# Fitting an antibody to the loops of a cupin

How can one binding surface satisfy charged side chains, exposed backbone and small hydrophobic patches that lie side by side? This site on a cupin domain-containing protein from Eubacterium mixes all three, mostly in loops, and each polar group a binder buries needs compensation for the water it loses.

Target: MYYTHETEHDYRHGDHGPKYLMMGPKSNFGIVRLRPGDQVSPHHHAVMEENFYILEGQVTITIDGNPHIYAPGDFIHLDSGEVHTLSNPGDLPARFIVVTNPYLDHADKIAND

Starting antibody Fv: VH: QVQLVQSGAEVKKPGSSVKVSCKASGYIFAEHTIHWVRQAPGQGLEWMGWIRPIFDLQQYNEKFKGRVTITADKSTSTAYMELSSLRSEDTAVYYCARLGEEPSYWGQGTTVTVSS VL: DIQMTQSPSSLSASVGDRVTITCKASQNIDDYAAWYQQKPGKAPKSLISSASDLESGVPSRFSGSGSGTDFTLTISSLQPEDFATYFCQQYFVVPRTFGQGTKVEIK

A model of the two together, with the target as the first chain:
């Protein structure tokens, strides 16, 4: 059994980016905060799947070139191989849960042209 | 204290194979990815591939795909890199490393010399 | 592959100098940049991850900055033990790639 609380963890960049509540050995569970204007470059994963659950604000997720806006309570599953980006083009911060399986230490990401 | 200890230097002929070992200690070996990186004399660093021992899952740099095999033995906490069809340009120091968002840990390096 | 281009390839400096090394990625790598120090005959040593996160046990005179494509390693006051070769690395995508290195030499 393992217990933690999100306040025991710091965002990687102080006020934004990921903070991981559990890193492996098999799955990764994190919370991500995006400031207004933050984005993640297009990429896909060779093996891992990703699951997103929106906690606060809105997140634009572009999947295989198709953008959609997601709000608190929305759940998004990405299979391996699906090209995606995440952004917060709005004026308020956004937060979401990210769960990846299998956990691969960022060893599995492939850039897209 | 995390340690990665590699096998000793090797001198090989062109066309042969080399297998370098990397014994890990001070952490749970199966739960962390091991990378292989080489450095030719006077050159920069070149990533070869990784293994995640808990899944027995590997990925290779396409440059080496077909010639490199990365394996792990969880019972001995040892990773291996085998490079086949050796050429003179494969002369390098070969490192195993634990890389990621944690502090990196590097083996001491294994010099492989492919005689011309 | 994402190319990491370091500048300068070498520099001469004195103890106490402020040293700046830059690294440019051929594509956006967000903040997935790392910096390593390597002394002759030794394995690389981690200095910085996530562009700006100082590794445990690394002196505070080292700092990193940048995101996207442009990254900087700064040594605020060069010490005798800092004469080495420095490499940047991207770990945003496979294959992981390194810069060509910057040799910091005594003036």
């Amino acid at each position: 059994m393992y217990y933690t609380h999100e306040t025991e963890h710091d965002y990687r960049h102080g006020d934004h980016g990921p903070k991981y509540l559990m890193m492996g050995p098999k799955s990764n569970f994190g919370i991500v905060r995006l400031r207004p204007g933050d984005q993640v470059s297009p990429h896909h994963h060779a093996v891992m799947e990703e699951n997103f659950y929106i906690l606060e604000g809105q997140v634009t997720i572009t999947i295989d070139g198709n953008p959609h806006i997601y709000a608190p309570g929305d759940f998004i599953h990405l299979d391996s191989g699906e090209v995606h980006t995440l952004s917060n083009p709005g004026d308020l911060p956004a937060r979401f849960i990210v769960v990846t399986n299998p956990y691969l230490d960022h060893a599995d990401k492939i850039a897209n042209d | 204290q995390v340690q990665l200890v590699q096998s000793g230097a090797e001198v090989k002929k062109p066309g042969s194979s080399v297998k370098v070992s990397c014994k890990a200690s001070g952490y749970i070996f199966a739960e962390h990815t091991i990378h292989w990186v080489r450095q030719a004399p006077g050159q920069g660093l070149e990533w070869m591939g990784w293994i995640r021992p808990i899944f027995d899952l590997q990925q290779y740099n396409e440059k080496f795909k077909g010639r490199v095999t990365i394996t792990a033995d969880k019972s001995t906490s040892t990773a291996y890199m085998e490079l086949s069809s050796l050429r003179s340009e494969d002369t390098a120091v070969y490192y195993c490393a634990r890389l990621g968002e944690e502090p990196s840990y590097w083996g001491q390096g294994t010099t492989v010399t492919v005689s011309s | 592959d994402i190319q990491m281009t370091q500048s300068p390839s070498s520099l001469s400096a004195s103890v106490g100098d402020r040293v700046t090394i830059t690294c440019k990625a051929s594509q956006n790598i967000d903040d997935y940049a790392a910096w390593y120090q390597q002394k002759p005959g030794k394995a690389p040593k981690s200095l910085i991850s996530s562009a700006s996160d100082l590794e445990s046990g690394v002196p505070s005179r080292f700092s990193g900055s940048g995101s996207g494509t442009d990254f900087t390693l700064t040594i605020s006051s060069l010490q005798p033990e800092d004469f080495a070769t420095y490499f940047c690395q991207q770990y945003f995508v496979v294959p992981r790639t390194f810069g060509q290195g910057t040799k910091v030499e005594i003036k």

All structures and binding outcomes here are computed, not measured. Numbering is sequential along each chain and follows no antibody scheme. Binder residues carry VH or VL; the others belong to the target.

Initially, VH lies against P25, K26, V47 and the loop around L104, while VL reaches R12, H13, S41 and the stretch from H106 to A111. Each trial modifies the reference, meaning the best design so far.

## Trial 1

VH E31->F + VH F55->S ranks worse than the starting design, which stays the reference. VH E31 normally rests on P25, and VH F55 on K26 and P102. Serine would cover much less of that surface, but the variant cannot be placed reliably, so its contacts offer no explanation.

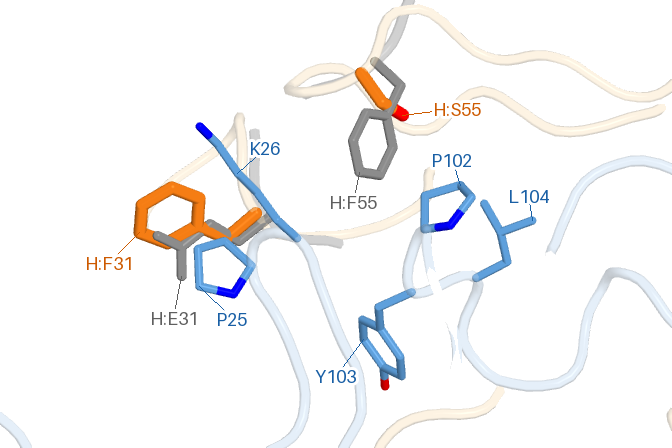
VH E31->F + VH F55->S near P25, K26 and P102, with old side chains gray, new ones orange and target residues blue. In every panel, a dashed line is a polar contact in that particular model; the text counts only contacts that most of the models share.

## Trial 2

VL F92->D + VL V94->L is predicted to bind more tightly and becomes the reference. In CDR-L3, aspartate exchanges the ring's packing on S41 and K109 for a hydrogen bond to H106 and a salt bridge with K109. Leucine keeps the backbone hydrogen bond to K109 and adds contact with A107. Either gain could account for the result.

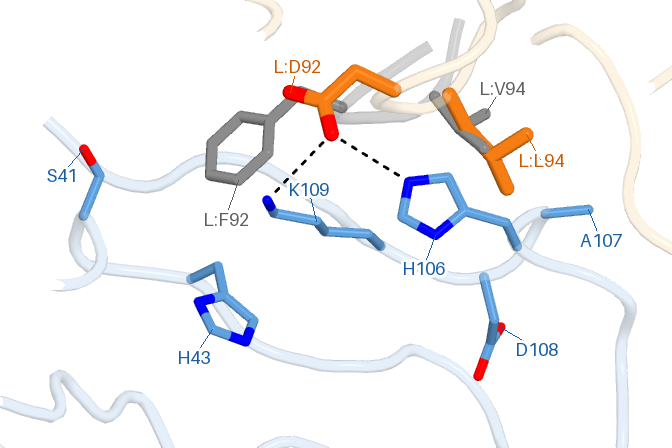
VL F92->D + VL V94->L beside H106, A107 and K109.

## Trial 3

The predicted effect of VH F55->L + VL D30->L is negative. VH L55 reaches P102 but no longer K26, while VL L30 gives up a hydrogen bond to H13 and merely grazes K109. The bond from VH T33 to D105 also disappears, so several losses may add up.

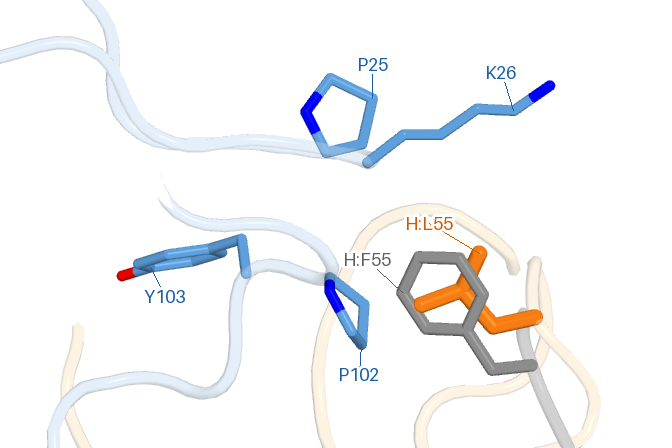
VH F55->L next to K26 and P102.

## Trial 4

With VH R52->K + VL Y32->R, the model makes binding less likely. Lysine keeps a bond to the Y103 backbone and pairs with D105, but loses the P25 bond and the packing on Y103 and L104. VL R32 replaces a ring lying against R12 and H106 with a positive charge near R12 and K109, a plausible source of repulsion.

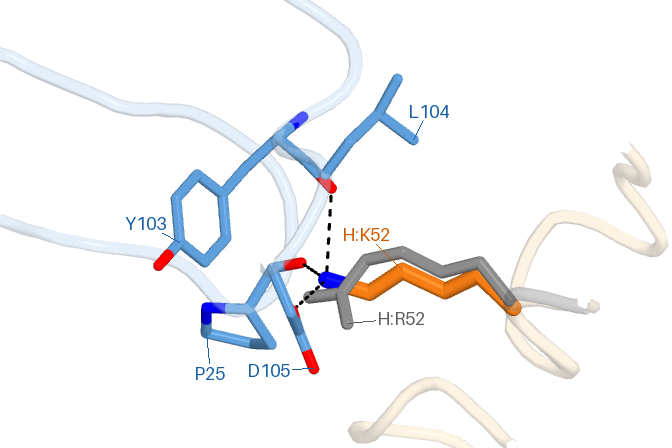
VH R52->K among P25, Y103, L104 and D105.

## Trial 5

VL Y91->T + VL L94->T ranks worse. VL Y91 only brushes R12 and H106, and its replacement still brushes H106. VL T94 bonds to the A107 backbone, but leucine's packing there and the backbone bond to K109 are gone, which may be a poor exchange.

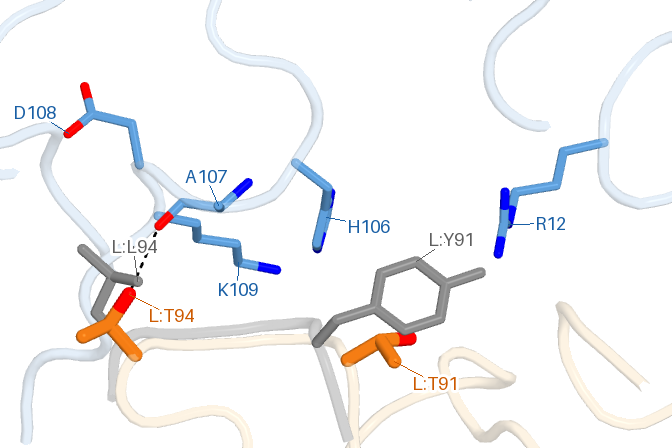
VL Y91->T + VL L94->T with R12, H106, A107 and K109.

## Trial 6

Weaker binding is predicted for VH E31->L + VH E102->W. Leucine preserves contact with P25. Tryptophan removes an acid from beside D105 but finds no stable partner. Meanwhile VH E101 loses its salt bridge with R12 and approaches D105, so the repulsion seems only to have moved.

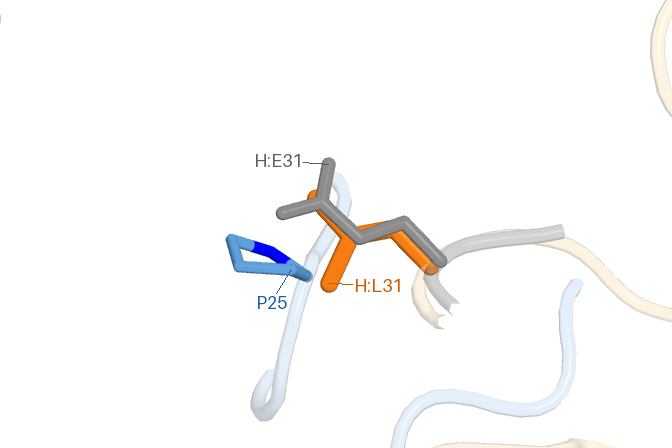
VH E31->L against P25.

## Trial 7

VH I54->L + VL R96->W ranks far better, and both edits enter the reference. VH L54 keeps P25 but lets go of K26. Where arginine only skimmed D105, H106 and A107, tryptophan settles against A107, and VL D92 gains packing on K109.

Replacing a poorly engaged charge with a broad ring is an appealing explanation, though neither edit is tested alone. The charges in CDR-H3 hardly explain the gain: VH E102 leaves the vicinity of D105, but VH E101 moves there and loses R12.

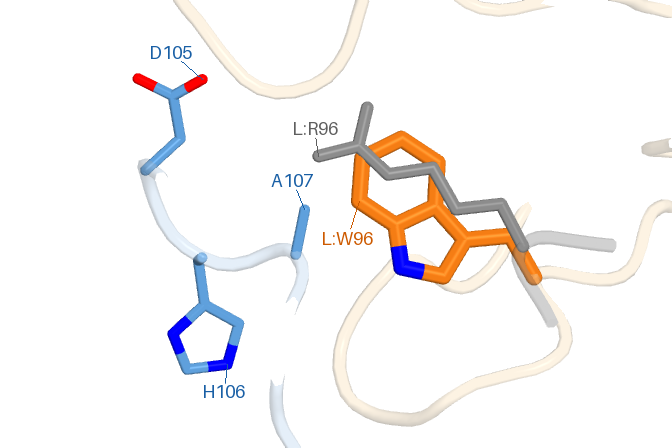
VL R96->W beside D105, H106 and A107.

## Trial 8

For VH T33->L + VH E101->D the predicted effect is positive, and the pair is carried forward. Leucine trades a hydrogen bond to D105 for hydrophobic contact with L104. The shorter acid, VH D101, pairs with R12 instead of sitting near D105. Together these apparently outweigh the return of VH E102 toward D105 and a lost salt bridge between VH R52 and D105.

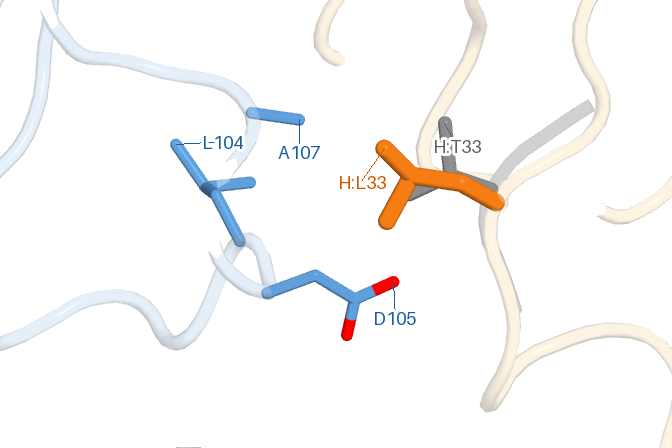
VH T33->L near L104, D105 and A107.

## Trial 9

VH F55->Y + VL Y32->E is predicted to bind far more weakly. VH Y55 holds P102 but loses K26. Glutamate might seem a natural partner for R12, yet it scarcely reaches it, and the ring's packing on R12 and H106 vanishes. VL D92 also loses its bonds to H106, and VH L54 leaves P25, suggesting wider loosening.

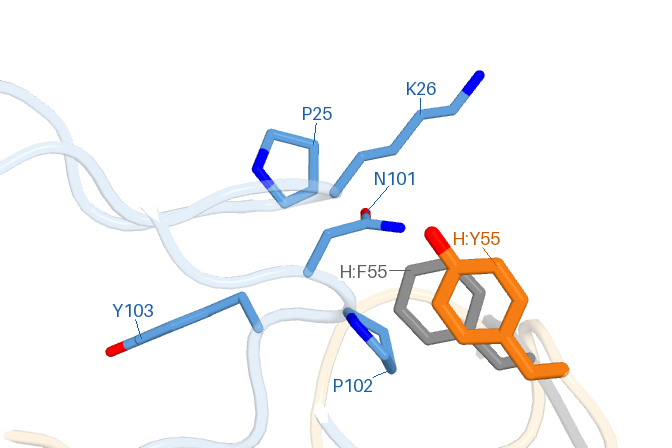
VH F55->Y with P25, K26 and P102.

## Trial 10

VL D30->K + VL S50->Y ranks far worse. Lysine gives up the hydrogen bond to H13 and brings like charge toward K109. Tyrosine leans on R12 where serine bonded to it. Although VL Y32 gains a bond to R12, VH D101 loses its salt bridge there and VH L54 loses P25. Disturbed charge pairing probably contributes.

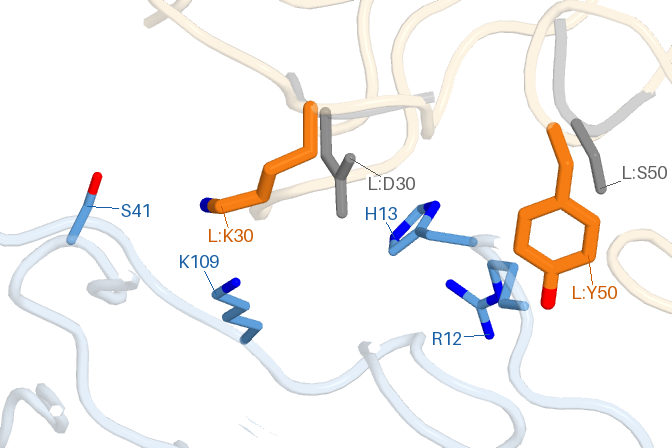
VL D30->K + VL S50->Y around R12, H13 and K109.

## Trial 11

By the model, VL Y91->S + VL V93->H is less likely to bind. Serine keeps only a faint contact with H106, while histidine adds I110 to valine's contacts with K109 and A111. The cost may be indirect, since the intervening VL D92 loses its backbone bond to H106 and its packing on K109.

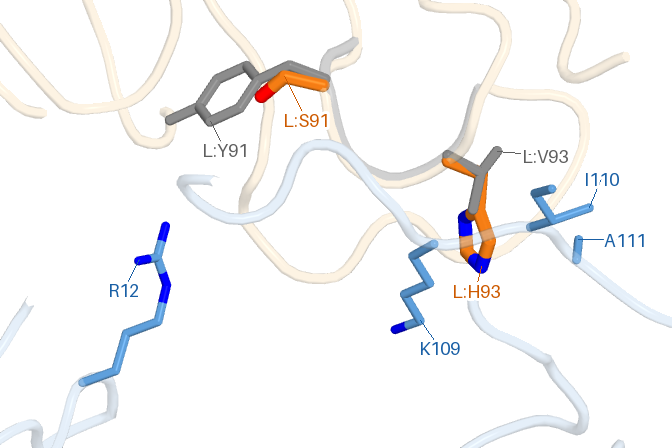
VL Y91->S + VL V93->H with R12, K109, I110 and A111.

## Trial 12

VL Q27->N + VL Y32->A has a strongly negative predicted effect. Neither new residue holds a steady contact. Glutamine only grazed A111, whereas tyrosine covered R12 and H106, making the missing ring the likelier cause. Hydrogen bonds from VL S50 to R12 and VL D92 to H106 also go, although VH D101 picks up H106.

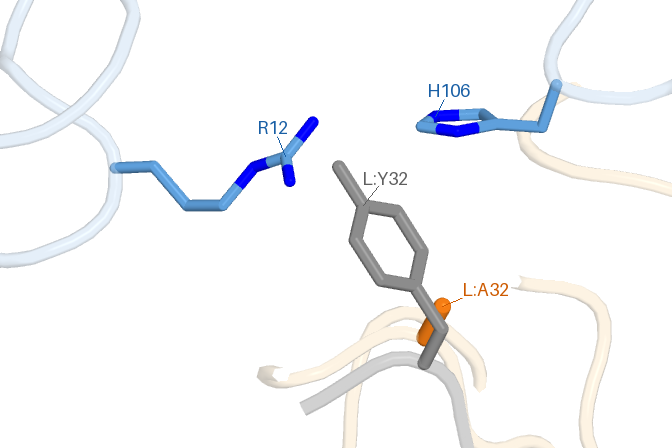
VL Y32->A beside R12 and H106.

## Trial 13

VH F55->A + VL D92->Y ranks worse. Alanine leaves K26 and P102 without their aromatic partner. Tyrosine still touches and hydrogen-bonds to K109, but lacks the salt bridge and the bonds to H106. Either site could be responsible.

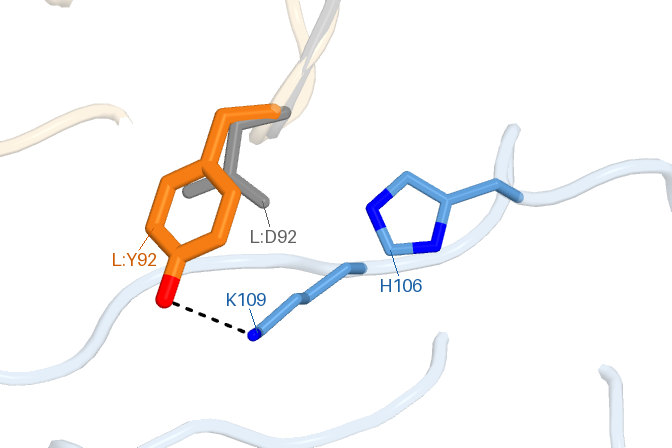
VL D92->Y next to H106 and K109.

## Trial 14

The model predicts weaker binding for VH F55->Y + VL D92->L. VH Y55 again misses K26, and leucine retains only aspartate's packing on K109. Trial 9 shares the VH edit and falls further, suggesting that, in this background, VL Y32->E costs more than VL D92->L.

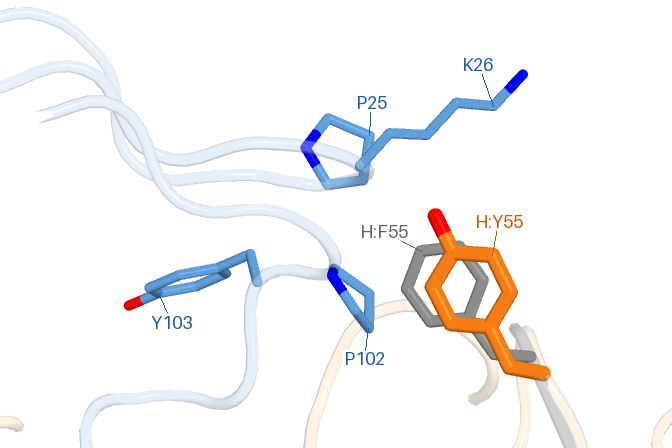
VH F55->Y near K26, P102 and Y103.

## Trial 15

VL D31->H + VL L94->I is far less likely to bind, by the model. Histidine stays against R12 and H13, but a hydrogen bond replaces the R12 salt bridge, and both VL Y32 and VL S50 lose R12. Isoleucine keeps the backbone bond to K109 while shifting from A107 and D108 to I110. Both charge and side-chain branching may matter.

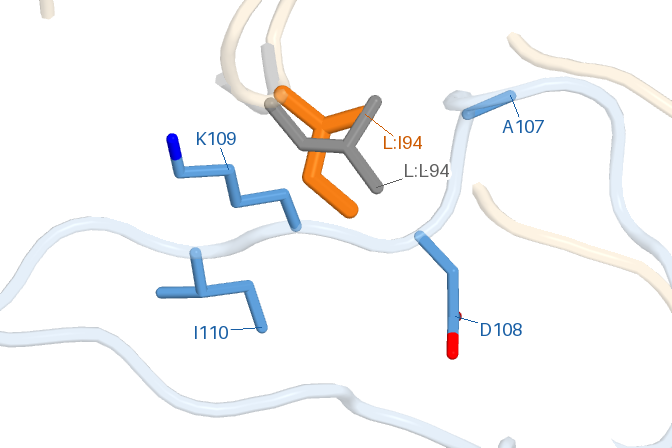
VL L94->I along A107, D108, K109 and I110.

## Trial 16

VH L33->I + VH E102->S ranks about the same, so the reference stands. Isoleucine meets L104 as leucine does. Serine removes the like charge near D105 without making a lasting contact, which suggests that this repulsion costs little.

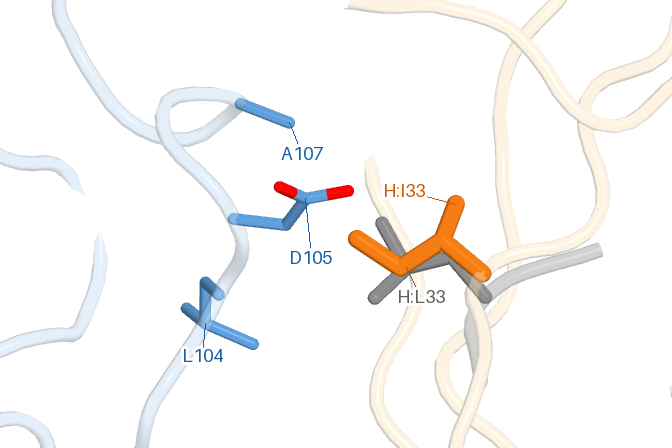
VH L33->I with L104, D105 and A107.

## Trial 17

The predicted effect of VH E31->D + VH R52->L is roughly neutral, and neither edit is kept. Aspartate still meets P25. Leucine loses arginine's bonds to the P25 and Y103 backbone and only skims L104. Packing by VH L33 and VL D92 is also lost, perhaps offset as VH L54 reaches K26 and VL Y32 bonds to H106.

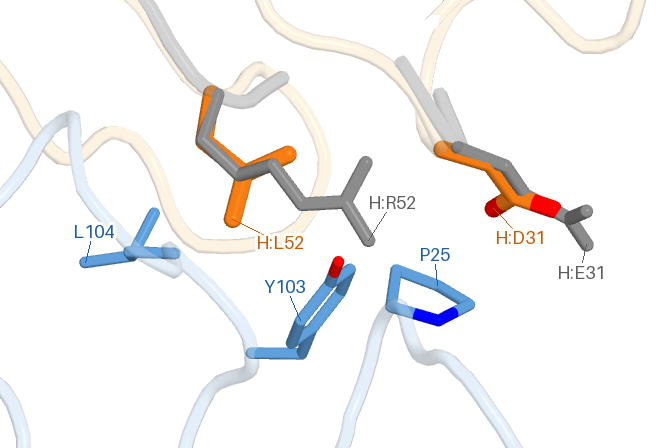
VH E31->D + VH R52->L near P25, Y103 and L104.

## Trial 18

VH R52->N + VH L57->D leaves predicted binding about unchanged and is not adopted. Asparagine retains L104 without the backbone bonds, and aspartate retains V47. VH L54 gains K26, VH Q59 gains A46, and VH E102 again moves clear of D105. Arginine's bonds therefore look replaceable.

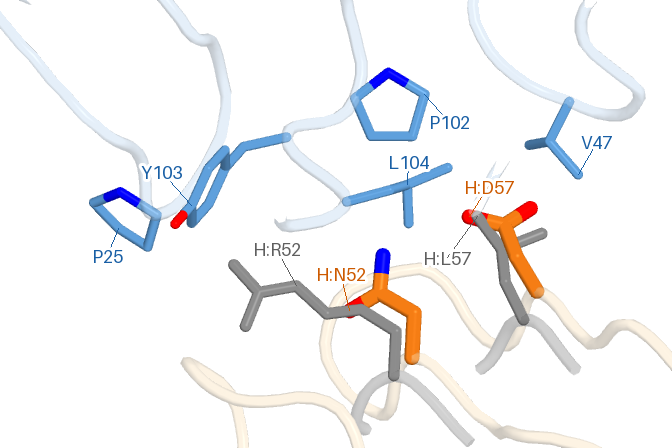
VH R52->N + VH L57->D among P25, V47, Y103 and L104.

## The resulting design

The best design comes from trial 8. It carries VH T33->L + VH I54->L + VH E101->D + VL F92->D + VL V94->L + VL R96->W, ranks far better than the start and has a confidently predicted interface.

Final sequence: VH: QVQLVQSGAEVKKPGSSVKVSCKASGYIFAEHLIHWVRQAPGQGLEWMGWIRPLFDLQQYNEKFKGRVTITADKSTSTAYMELSSLRSEDTAVYYCARLGDEPSYWGQGTTVTVSS VL: DIQMTQSPSSLSASVGDRVTITCKASQNIDDYAAWYQQKPGKAPKSLISSASDLESGVPSRFSGSGSGTDFTLTISSLQPEDFATYFCQQYDVLPWTFGQGTKVEIK

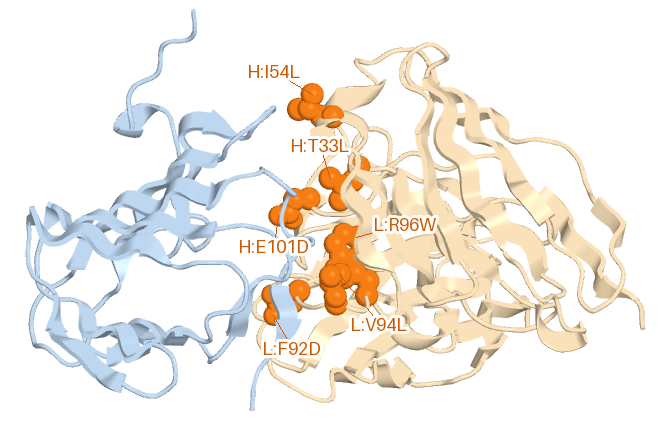
The whole final complex, with the target pale blue, the binder pale orange and side chains that differ from the start as orange spheres.

## What this target wants

Because the edits come in pairs, preferences at single positions remain inferences. The predictions favor acids facing the target's basic residues: VL D31 and VH D101 at R12, and VL D92 at K109 and H106. Around them, VL D30 and VL S50 supply hydrogen bonds to H13 and R12 respectively, and VL Y32 lays a ring against R12 and H106.

Elsewhere they favor well-fitted hydrophobic side chains: leucine or isoleucine at VH 33 against L104, phenylalanine at VH 55 across K26 and P102, and VH W50, VL L94 and VL W96 around A107, with the backbone bond from VL L94 to K109 intact. VH 52, VH 57 and VH 102 appear more tolerant.

The predictions argue against positive charge at VL 30 or VL 32, removing the acids at VL 31 or VL 92, and replacing VL Y32, VH F55 or VL L94. At the last two, even close chemical relatives appear only in designs that rank worse.